# Designing a minibinder for RbcX

The target is the RuBisCO chaperone RbcX from Gloeobacterales.

Target sequence: MDLKAITKATAKVLVSYLTYQAVRVVLDQLRETDPQRAIWFNQFSTAKTLQDGEAYLRELVAVDPALAMRVMTVREHLAEQVADFLPELVRTGVQQSNMDHRRQYIERTLQLESPAESEAETPND

Starting binder sequence: LRLSKEFKREALSVMKYNRDAQIELFRAEVEASGLSEEEQEEKMEEFEEEKRRGYERFKRLLEEHPDD

This is the structural model for those sequences.
């Protein structure tokens, strides 16, 4: 494993771990403010593999994009705390991955709501 | 909500390999620095301890919530 591959593998592991911790933070918040949503979120997250934080987020974005955005925001904050004792490109990696998820969500939303040949029919956008 | 044993095993392996790679990169940097042998040994000891401590903290974090 060369240095570039090691760096990429390390970022993937840390981003997945931060995603796991962000989910726990959001879940704890929901238990206090919206217990029924917390039950659903816990079941969703338990049923999905959190081994790959990026795959998890893709699925969460599809079913609850607002909650997915909240998880992404929380993991960015947690990345700052990890930097204190694991000072690597974790923060930059989280920011780049969050941007990729947001871009993919926008692209899918445009394809579902307003395909290119259908744009003339819906002037609202 | 919990992390799988497979993820924990893979994560620790990757982090250990990253730690070792960073130590070797730093060693090469220190050896090229022009510092005295004693100062090089001090810098290496501090850096290696820092990286070992970071790995052990990550390991503890993975183990803190095994059954949630």
């Amino acid at each position: 494993m060369d240095l570039k591959a090691i760096t990429k593998a390390t970022a993937k592991v840390l981003v997945s771990y931060l995603t796991y911790q962000a989910v726990r933070v959001v879940l704890d918040q929901l238990r206090e403010t919206d217990p029924q949503r917390a039950i659903w979120f816990n079941q969703f997250s338990t049923a999905k593999t959190l081994q790959d934080g990026e795959a998890y987020l893709r699925e969460l974005v599809a079913v609850d994009p607002a909650l997915a955005m909240r998880v992404m925001t929380v993991r960015e904050h947690l990345a700052e705390q990890v930097a204190d004792f694991l000072p690597e490109l974790v923060r930059t990696g989280v920011q780049q991955s969050n941007m990729d998820h947001r871009r993919q969500y926008i692209e899918r939303t445009l394809q579902l709501e307003s395909p290119a040949e259908s744009e003339a029919e819906t002037p609202n956008d | 909500l919990r992390l799988s044993k497979e993820f924990k095993r893979e994560a620790l392996s990757v982090m250990k390999y990253n730690r070792d790679a960073q130590i070797e990169l730093f060693r090469a940097e220190v050896e090229a620095s022009g510092l005295s042998e004693e100062e090089q040994e001090e810098k290496m000891e501090e850096f290696e301890e820092e990286k070992r401590r970071g790995y052990e903290r990550f390991k503890r974090l993975l183990e803190e919530h095994p059954d949630d």

The structures and binding effects described here, however plausible, are computed predictions and have not been measured.

## The binder's helices and flanking loops

After the binder mutations Arg57Ile/Phe58Tyr, is the target predicted to be bound more or less avidly?

Prediction: Far less avidly, it seems. In the binder's second helix, Arg57 originally rests against target Phe85, and Phe58 against target Leu14 and Tyr17. The variant cannot be placed reliably on the target. Losing a charge or pushing a hydroxyl into a hydrophobic patch could be responsible, but the mutations cannot be judged separately. The starting design remains the running best.

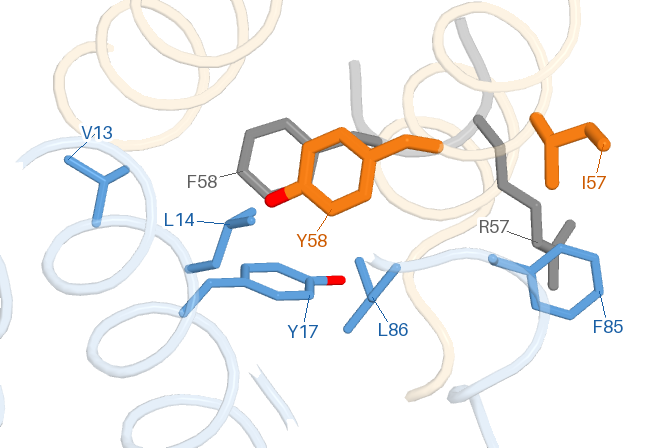
Arg57Ile/Phe58Tyr near target Leu14, Tyr17 and Phe85, with old side chains gray, new ones orange and target residues blue. Here and below, any dashes link polar atoms that lie close in one sampled model; the text goes by what most predictions agree on, which may be fewer bonds.

Is modelled binding enhanced in the Leu3Pro/Phe7Met variant?

Prediction: No, it is greatly diminished. Binder Leu3, in the N-terminal loop, lies against target Tyr17 and Tyr20, while Phe7, in the first helix, meets target Ser16, Tyr17 and Gln51. No dependable bound arrangement emerges for the variant, which is dropped. Proline restricts the backbone and methionine lacks an aromatic ring, and either change might matter.

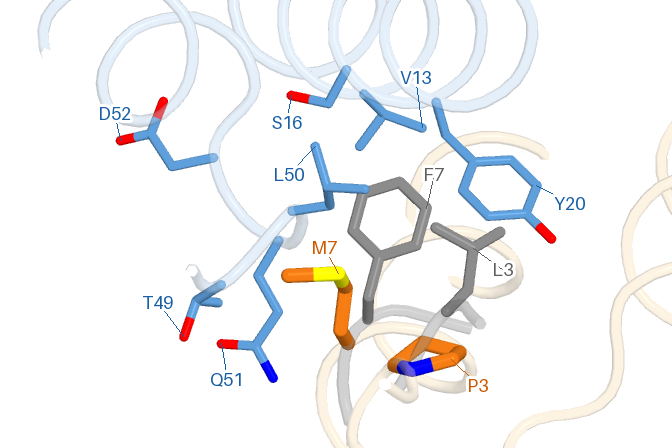
Leu3Pro/Phe7Met laid onto the earlier design's pose, beside target Ser16, Tyr20 and Gln51.

Put plainly, does Tyr17Glu help or harm the binder's predicted binding?

Prediction: It helps, and this variant becomes the running best. Binder Tyr17, in the first helix, contacts target Met1 and Ile6, whereas glutamate only grazes Ile6. Reduced contact does not itself explain the gain, though it suggests that a bulky ring is unnecessary here.

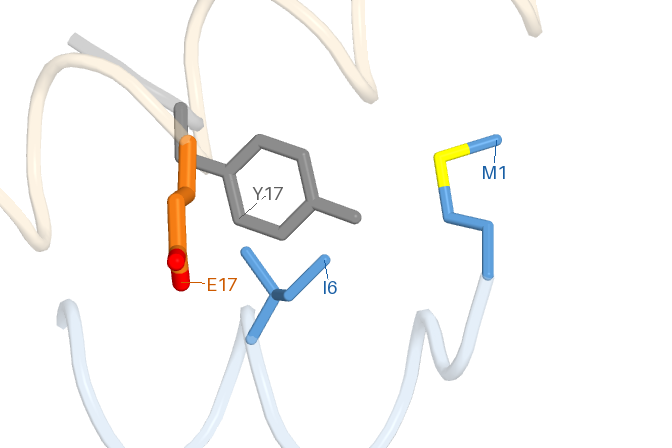
Binder mutation Tyr17Glu beside target Met1 and Ile6.

Would Leu61Phe give the target a stronger predicted partner than the running best?

Prediction: No, a much weaker one, so leucine stays. In the binder's second helix, Leu61 touches target Phe85. Phenylalanine also reaches target Tyr17 and Val82, but binder Phe58 loses target Tyr17 and binder Ala11 loses target Val13. The larger side chain may make room for itself at the expense of packing elsewhere.

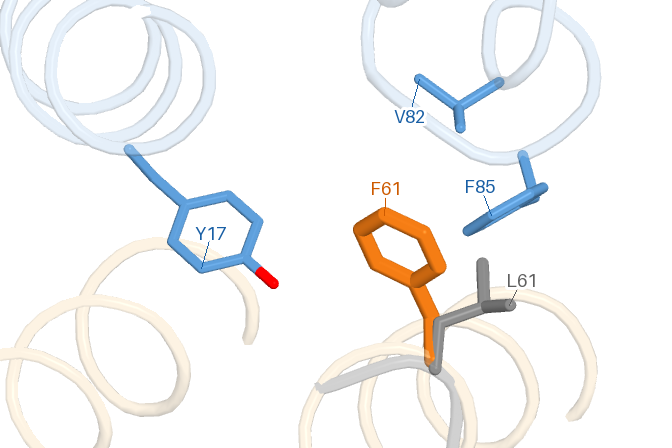
Leu61Phe with the old binder laid onto the new pose, near target Tyr17, Val82 and Phe85.

Is Met15Ser expected to increase the binder's affinity for the target?

Prediction: No; a large decrease is expected. Binder Met15 extends from the first helix to target Leu14, which serine scarcely reaches. Binder Phe7 and Val14 gain contacts, but Ala11 separates from target Val13 and Asn18 from target Ile6. A long nonpolar side chain probably covers this patch better, and methionine is kept.

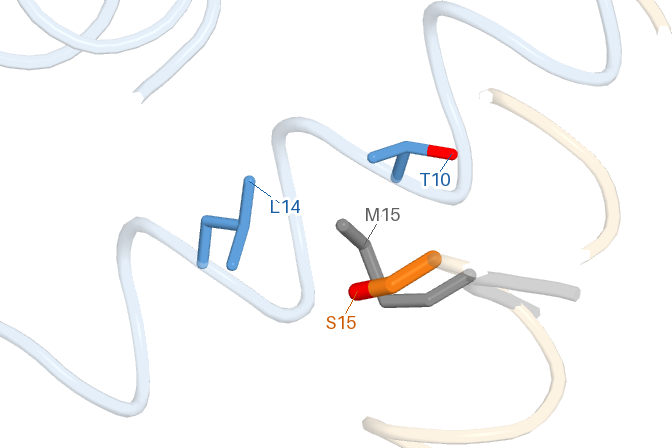
Met15Ser beside target Thr10 and Leu14.

After His65Gln, does the modelled binder hold the target more or less avidly?

Prediction: More avidly, it seems, and Gln65 joins Glu17 in the running best. In the binder's C-terminal loop, His65 hydrogen-bonds to target Tyr17, Gln21 and Arg24 and lies against Tyr20. Glutamine bonds to target Tyr20 and Arg24 while still resting on Tyr20. Its flexible amide may offer better bonding geometry despite the partners it gives up.

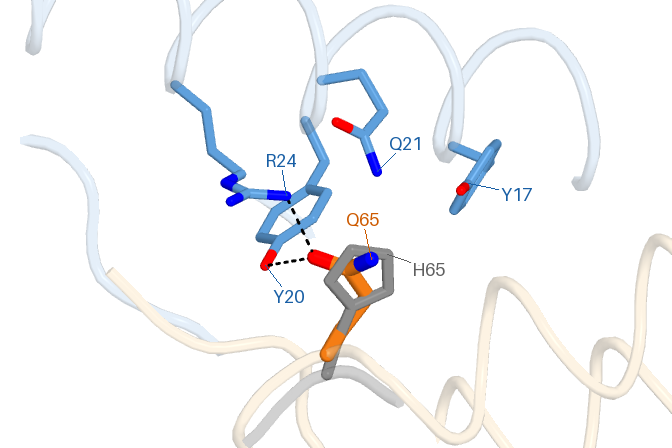
His65Gln among target Tyr17, Tyr20, Gln21 and Arg24.

Is predicted binding enhanced by Ala21Val?

Prediction: No, it is essentially unaltered, and alanine stays. Binder Ala21, in the first helix, touches target Met1 and Ile6, while valine touches only Ile6. Extra hydrophobic bulk appears to offer little here.

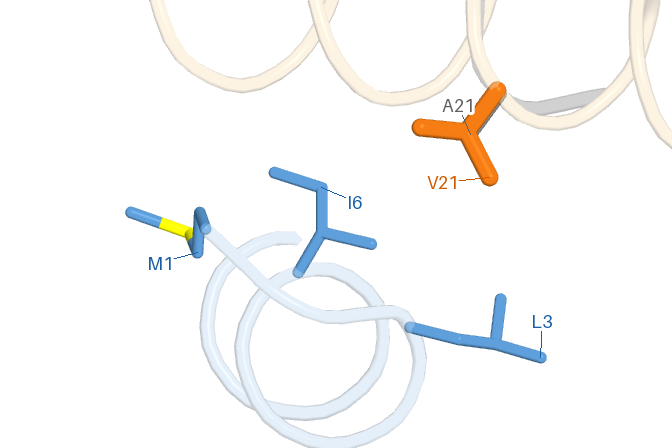
Ala21Val near target Met1, Leu3 and Ile6.

## Around target Tyr17, Tyr20 and Gln51

Does Leu1Lys help or harm computed binding?

Prediction: It harms it severely and is discarded. At the binder's N-terminus, Leu1 nestles among target Tyr20, Val23, Arg24, Ser45 and Leu50. With lysine, the binder has no reliable placement. A positive charge probably suits neither the hydrophobic side chains of this site nor the neighboring arginine.

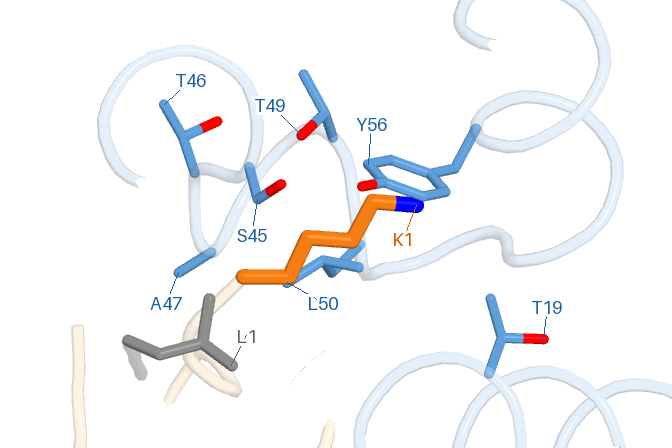
Leu1Lys laid onto the earlier design's pose, near target Ser45, Ala47 and Leu50.

Would Phe7His/Leu62Ile make a stronger predicted partner than the running best?

Prediction: No, a far weaker one, and neither mutation is kept. Binder His7 retains phenylalanine's partners and adds a hydrogen bond to the backbone of target Val13. In the second helix, Ile62 meets target Tyr17 as leucine does. Other contacts appear, including with target Leu86, but binder Ala11 loses target Val13 and binder Val14 loses target Ala9. This rearrangement may be costly, though its cause could be either mutation.

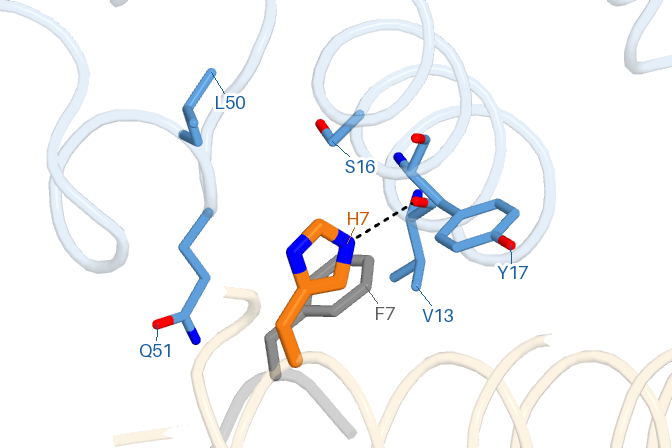
Phe7His among target Val13, Ser16, Tyr17 and Gln51.

Is Leu3Gln expected to increase affinity?

Prediction: No; a decrease is expected, so leucine remains. Binder Gln3 keeps contact with target Tyr20 but leaves target Tyr17. New hydrogen bonds, from the binder's Leu1 backbone to target Tyr20 and from binder Ser4 to target Gln51, do not compensate. This aromatic surface may prefer a nonpolar neighbor.

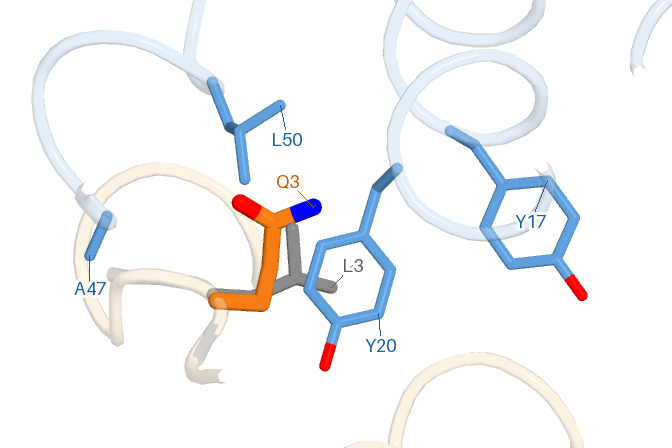
Leu3Gln beside target Tyr17 and Tyr20.

After Ala28Glu/Leu61His, is predicted binding more or less avid?

Prediction: Apparently neither; it looks unchanged, and the running best stands. Binder position 28, in the first helix, has no lasting target contact with either side chain. His61 trades leucine's contact with target Phe85 for packing and hydrogen bonding with target Tyr17. That may be an even exchange, although the mutations are not tested separately.

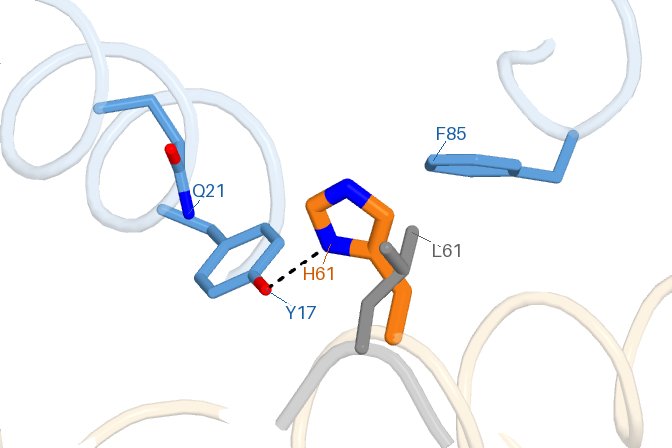
Leu61His near target Tyr17, Gln21 and Phe85.

Is computed binding enhanced in the Ser4Asn variant?

Prediction: No, it is diminished, and serine stays. Binder Ser4, in the N-terminal loop, only brushes target Ala47 and Gln51. Asparagine presses against Gln51 and hydrogen-bonds to it, but binder Leu1 loses target Arg24 and binder Leu3 loses target Tyr17. Fitting the larger side chain may shift the loop unfavorably.

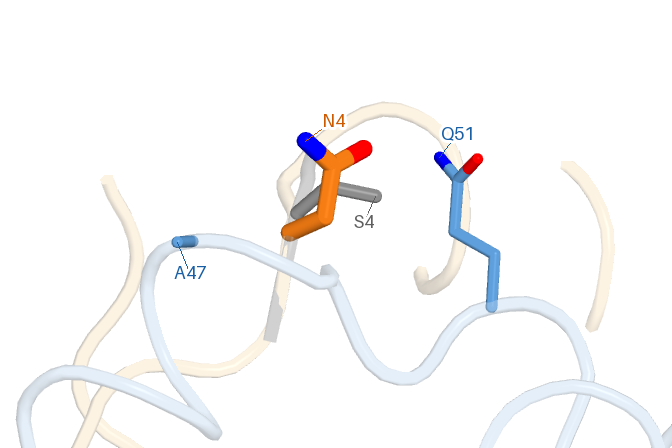
Ser4Asn beside target Ala47 and Gln51.

## The target's N-terminal helix and its surroundings

In plain terms, does Leu3Lys/Ala11Val help or harm predicted binding?

Prediction: It harms it greatly, and both mutations are dropped. Binder Leu3 normally covers target Tyr17 and Tyr20, and Ala11, in the first helix, sits against target Val13. The variant yields no trustworthy complex. Charge beside the rings or crowding between the helices could each contribute.

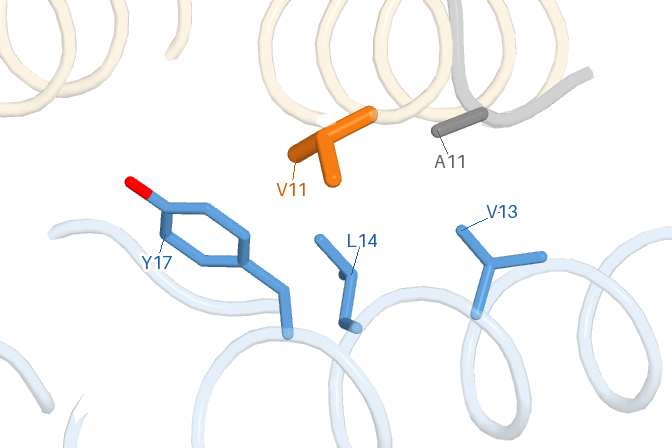
Ala11Val near target Val13, Leu14 and Tyr17.

Does Glu17Gln give the target a stronger modelled partner than the running best?

Prediction: No, an equivalent one, so glutamate stays. Binder Gln17 makes fuller contact with target Ile6, to no evident benefit. Since the neutral amide does about as well, the earlier gain at this position probably does not depend on negative charge.

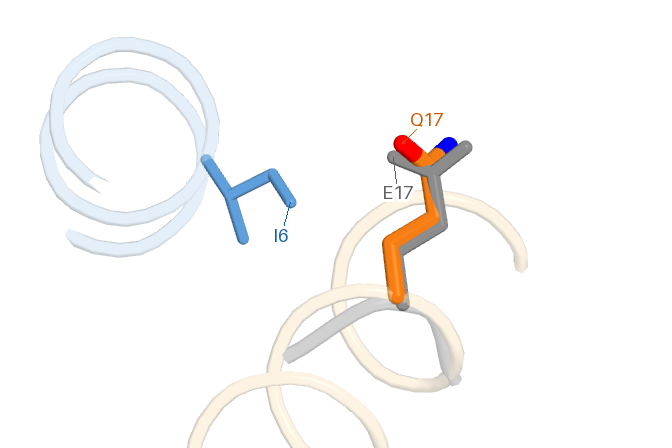
Glu17Gln beside target Ile6.

Is Leu1Phe/Asn18Leu expected to raise affinity?

Prediction: No; a steep fall is expected, and the variant is set aside. Binder Phe1 meets the same residues as leucine. In the first helix, Leu18 still touches target Ile6 and Thr10 but cannot form asparagine's hydrogen bond to Thr10. Binder Ser4, Phe7 and Glu10 gain contacts, while Ala11 loses target Val13 and Val14 loses target Ala9. The missing bond is a plausible cause, but so is added bulk at position 1.

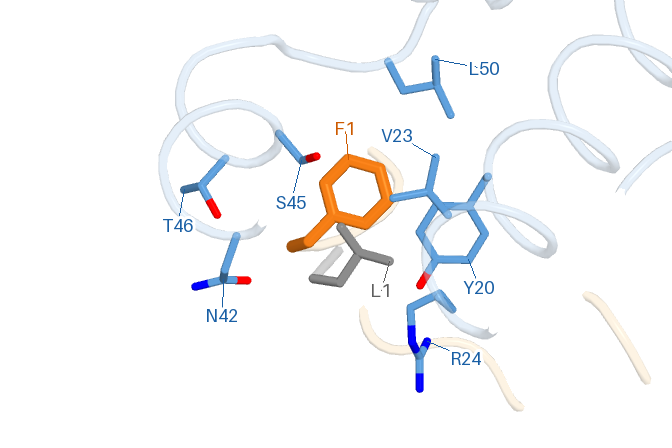
Leu1Phe among target Tyr20, Val23, Arg24, Ser45 and Leu50.

After Phe7Trp, is the target predicted to be held more or less avidly?

Prediction: Apparently neither, and the running best is unchanged. Binder Trp7 keeps target Tyr17 and Gln51 and exchanges Ser16 for Val13, which binder Met15 and Phe58 now also touch. The site seems to accommodate a larger ring without rewarding it.

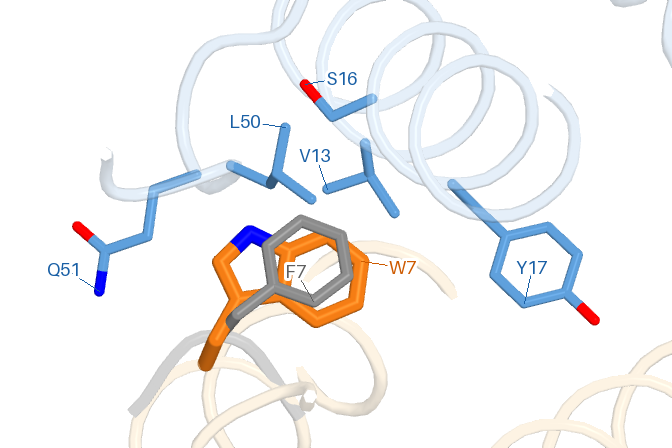
Phe7Trp among target Val13, Ser16, Tyr17 and Gln51.

Is modelled binding enhanced by Leu3Val?

Prediction: No, it is essentially unaltered, so leucine is retained. Binder Val3 keeps target Tyr20 and loses target Tyr17, while binder Ser4 settles against target Gln51 and Met15 against target Val13. Glutamine at position 3 loses the same contact and fares worse, suggesting that nonpolar character matters more than reach.

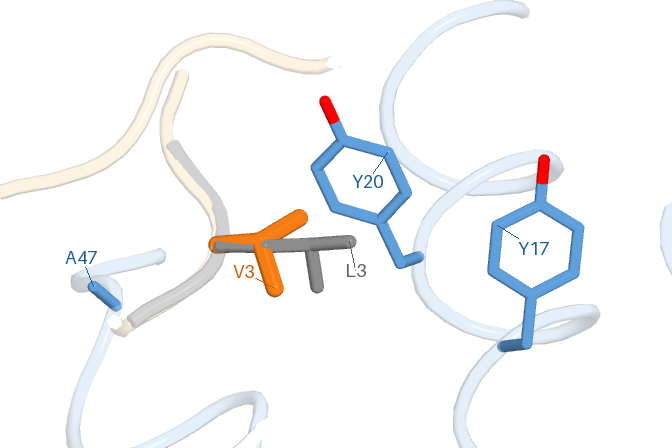
Leu3Val near target Tyr17, Tyr20 and Ala47.

Does Val14Ile/Phe58Thr help or harm computed binding?

Prediction: It harms it badly and is not carried forward. Binder Val14, in the first helix, fits against target Ala9, Thr10 and Val13, and binder Phe58 covers target Leu14 and Tyr17. The variant's position is too uncertain to assign contacts. Threonine might leave a gap, or isoleucine might crowd a close fit.

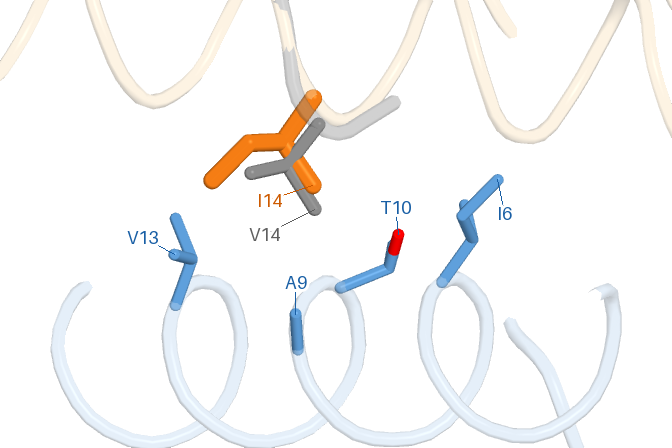
Val14Ile near target Ile6, Ala9, Thr10 and Val13.

Would Phe7Tyr/Arg57His give the target a stronger predicted partner than the running best?

Prediction: Yes, a stronger partner, and both mutations are kept. Binder Tyr7 rests against target Val13 and Gln51 and hydrogen-bonds to the backbone of target Val13 and Tyr17, which phenylalanine's side chain cannot do. Binder His57 replaces arginine's salt bridge to target Asp84 with a hydrogen bond and packing, while keeping target Phe85. Binder Ser4 also bonds to target Gln51, and target Tyr17 gains binder Leu61 while losing Leu3. Either mutation, or both, could account for the gain.

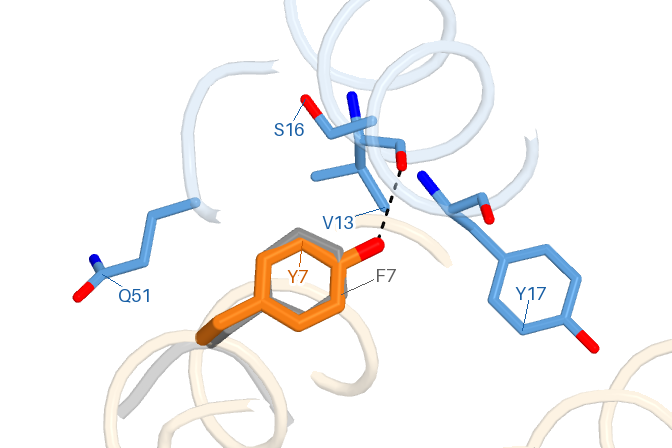
Phe7Tyr among target Val13, Ser16, Tyr17 and Gln51.

## The whole interface

The best design overall carries Phe7Tyr/Tyr17Glu/Arg57His/His65Gln. It is predicted to bind far better than the starting design, and its interface is modelled with confidence.

Final binder sequence: LRLSKEYKREALSVMKENRDAQIELFRAEVEASGLSEEEQEEKMEEFEEEKRRGYEHFKRLLEEQPDD

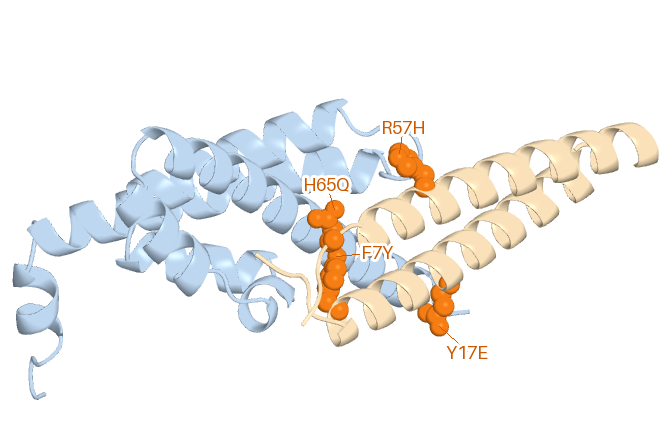
The final complex, with the target pale blue, the binder pale orange and side chains that differ from the start as orange spheres.

The predictions favor a binder that preserves close hydrophobic packing. Single mutations support leucine at binder position 1 beside target Tyr20, Val23 and Leu50, leucine or valine at 3 against target Tyr20, methionine at 15 against target Leu14, and leucine over phenylalanine at 61 beside target Phe85. Binder Ala11, Val14, Phe58 and Leu62 also look worth preserving, as does Asn18 with its bond to target Thr10, though that evidence comes from paired mutations.

Around this packing, the predictions favor binder Gln65 facing target Tyr20 and Arg24, and glutamate or glutamine over tyrosine at binder position 17. Position 7 accepts large aromatic side chains, and the best design pairs Tyr7, bonded to the target backbone, with His57, bonded to target Asp84.

The predictions argue against lysine at binder position 1, glutamine at 3, asparagine at 4 and serine at 15. They also caution against gaining a local contact at the expense of packing elsewhere: every variant seen to lose the contact between binder Ala11 and target Val13 is predicted to bind far more weakly.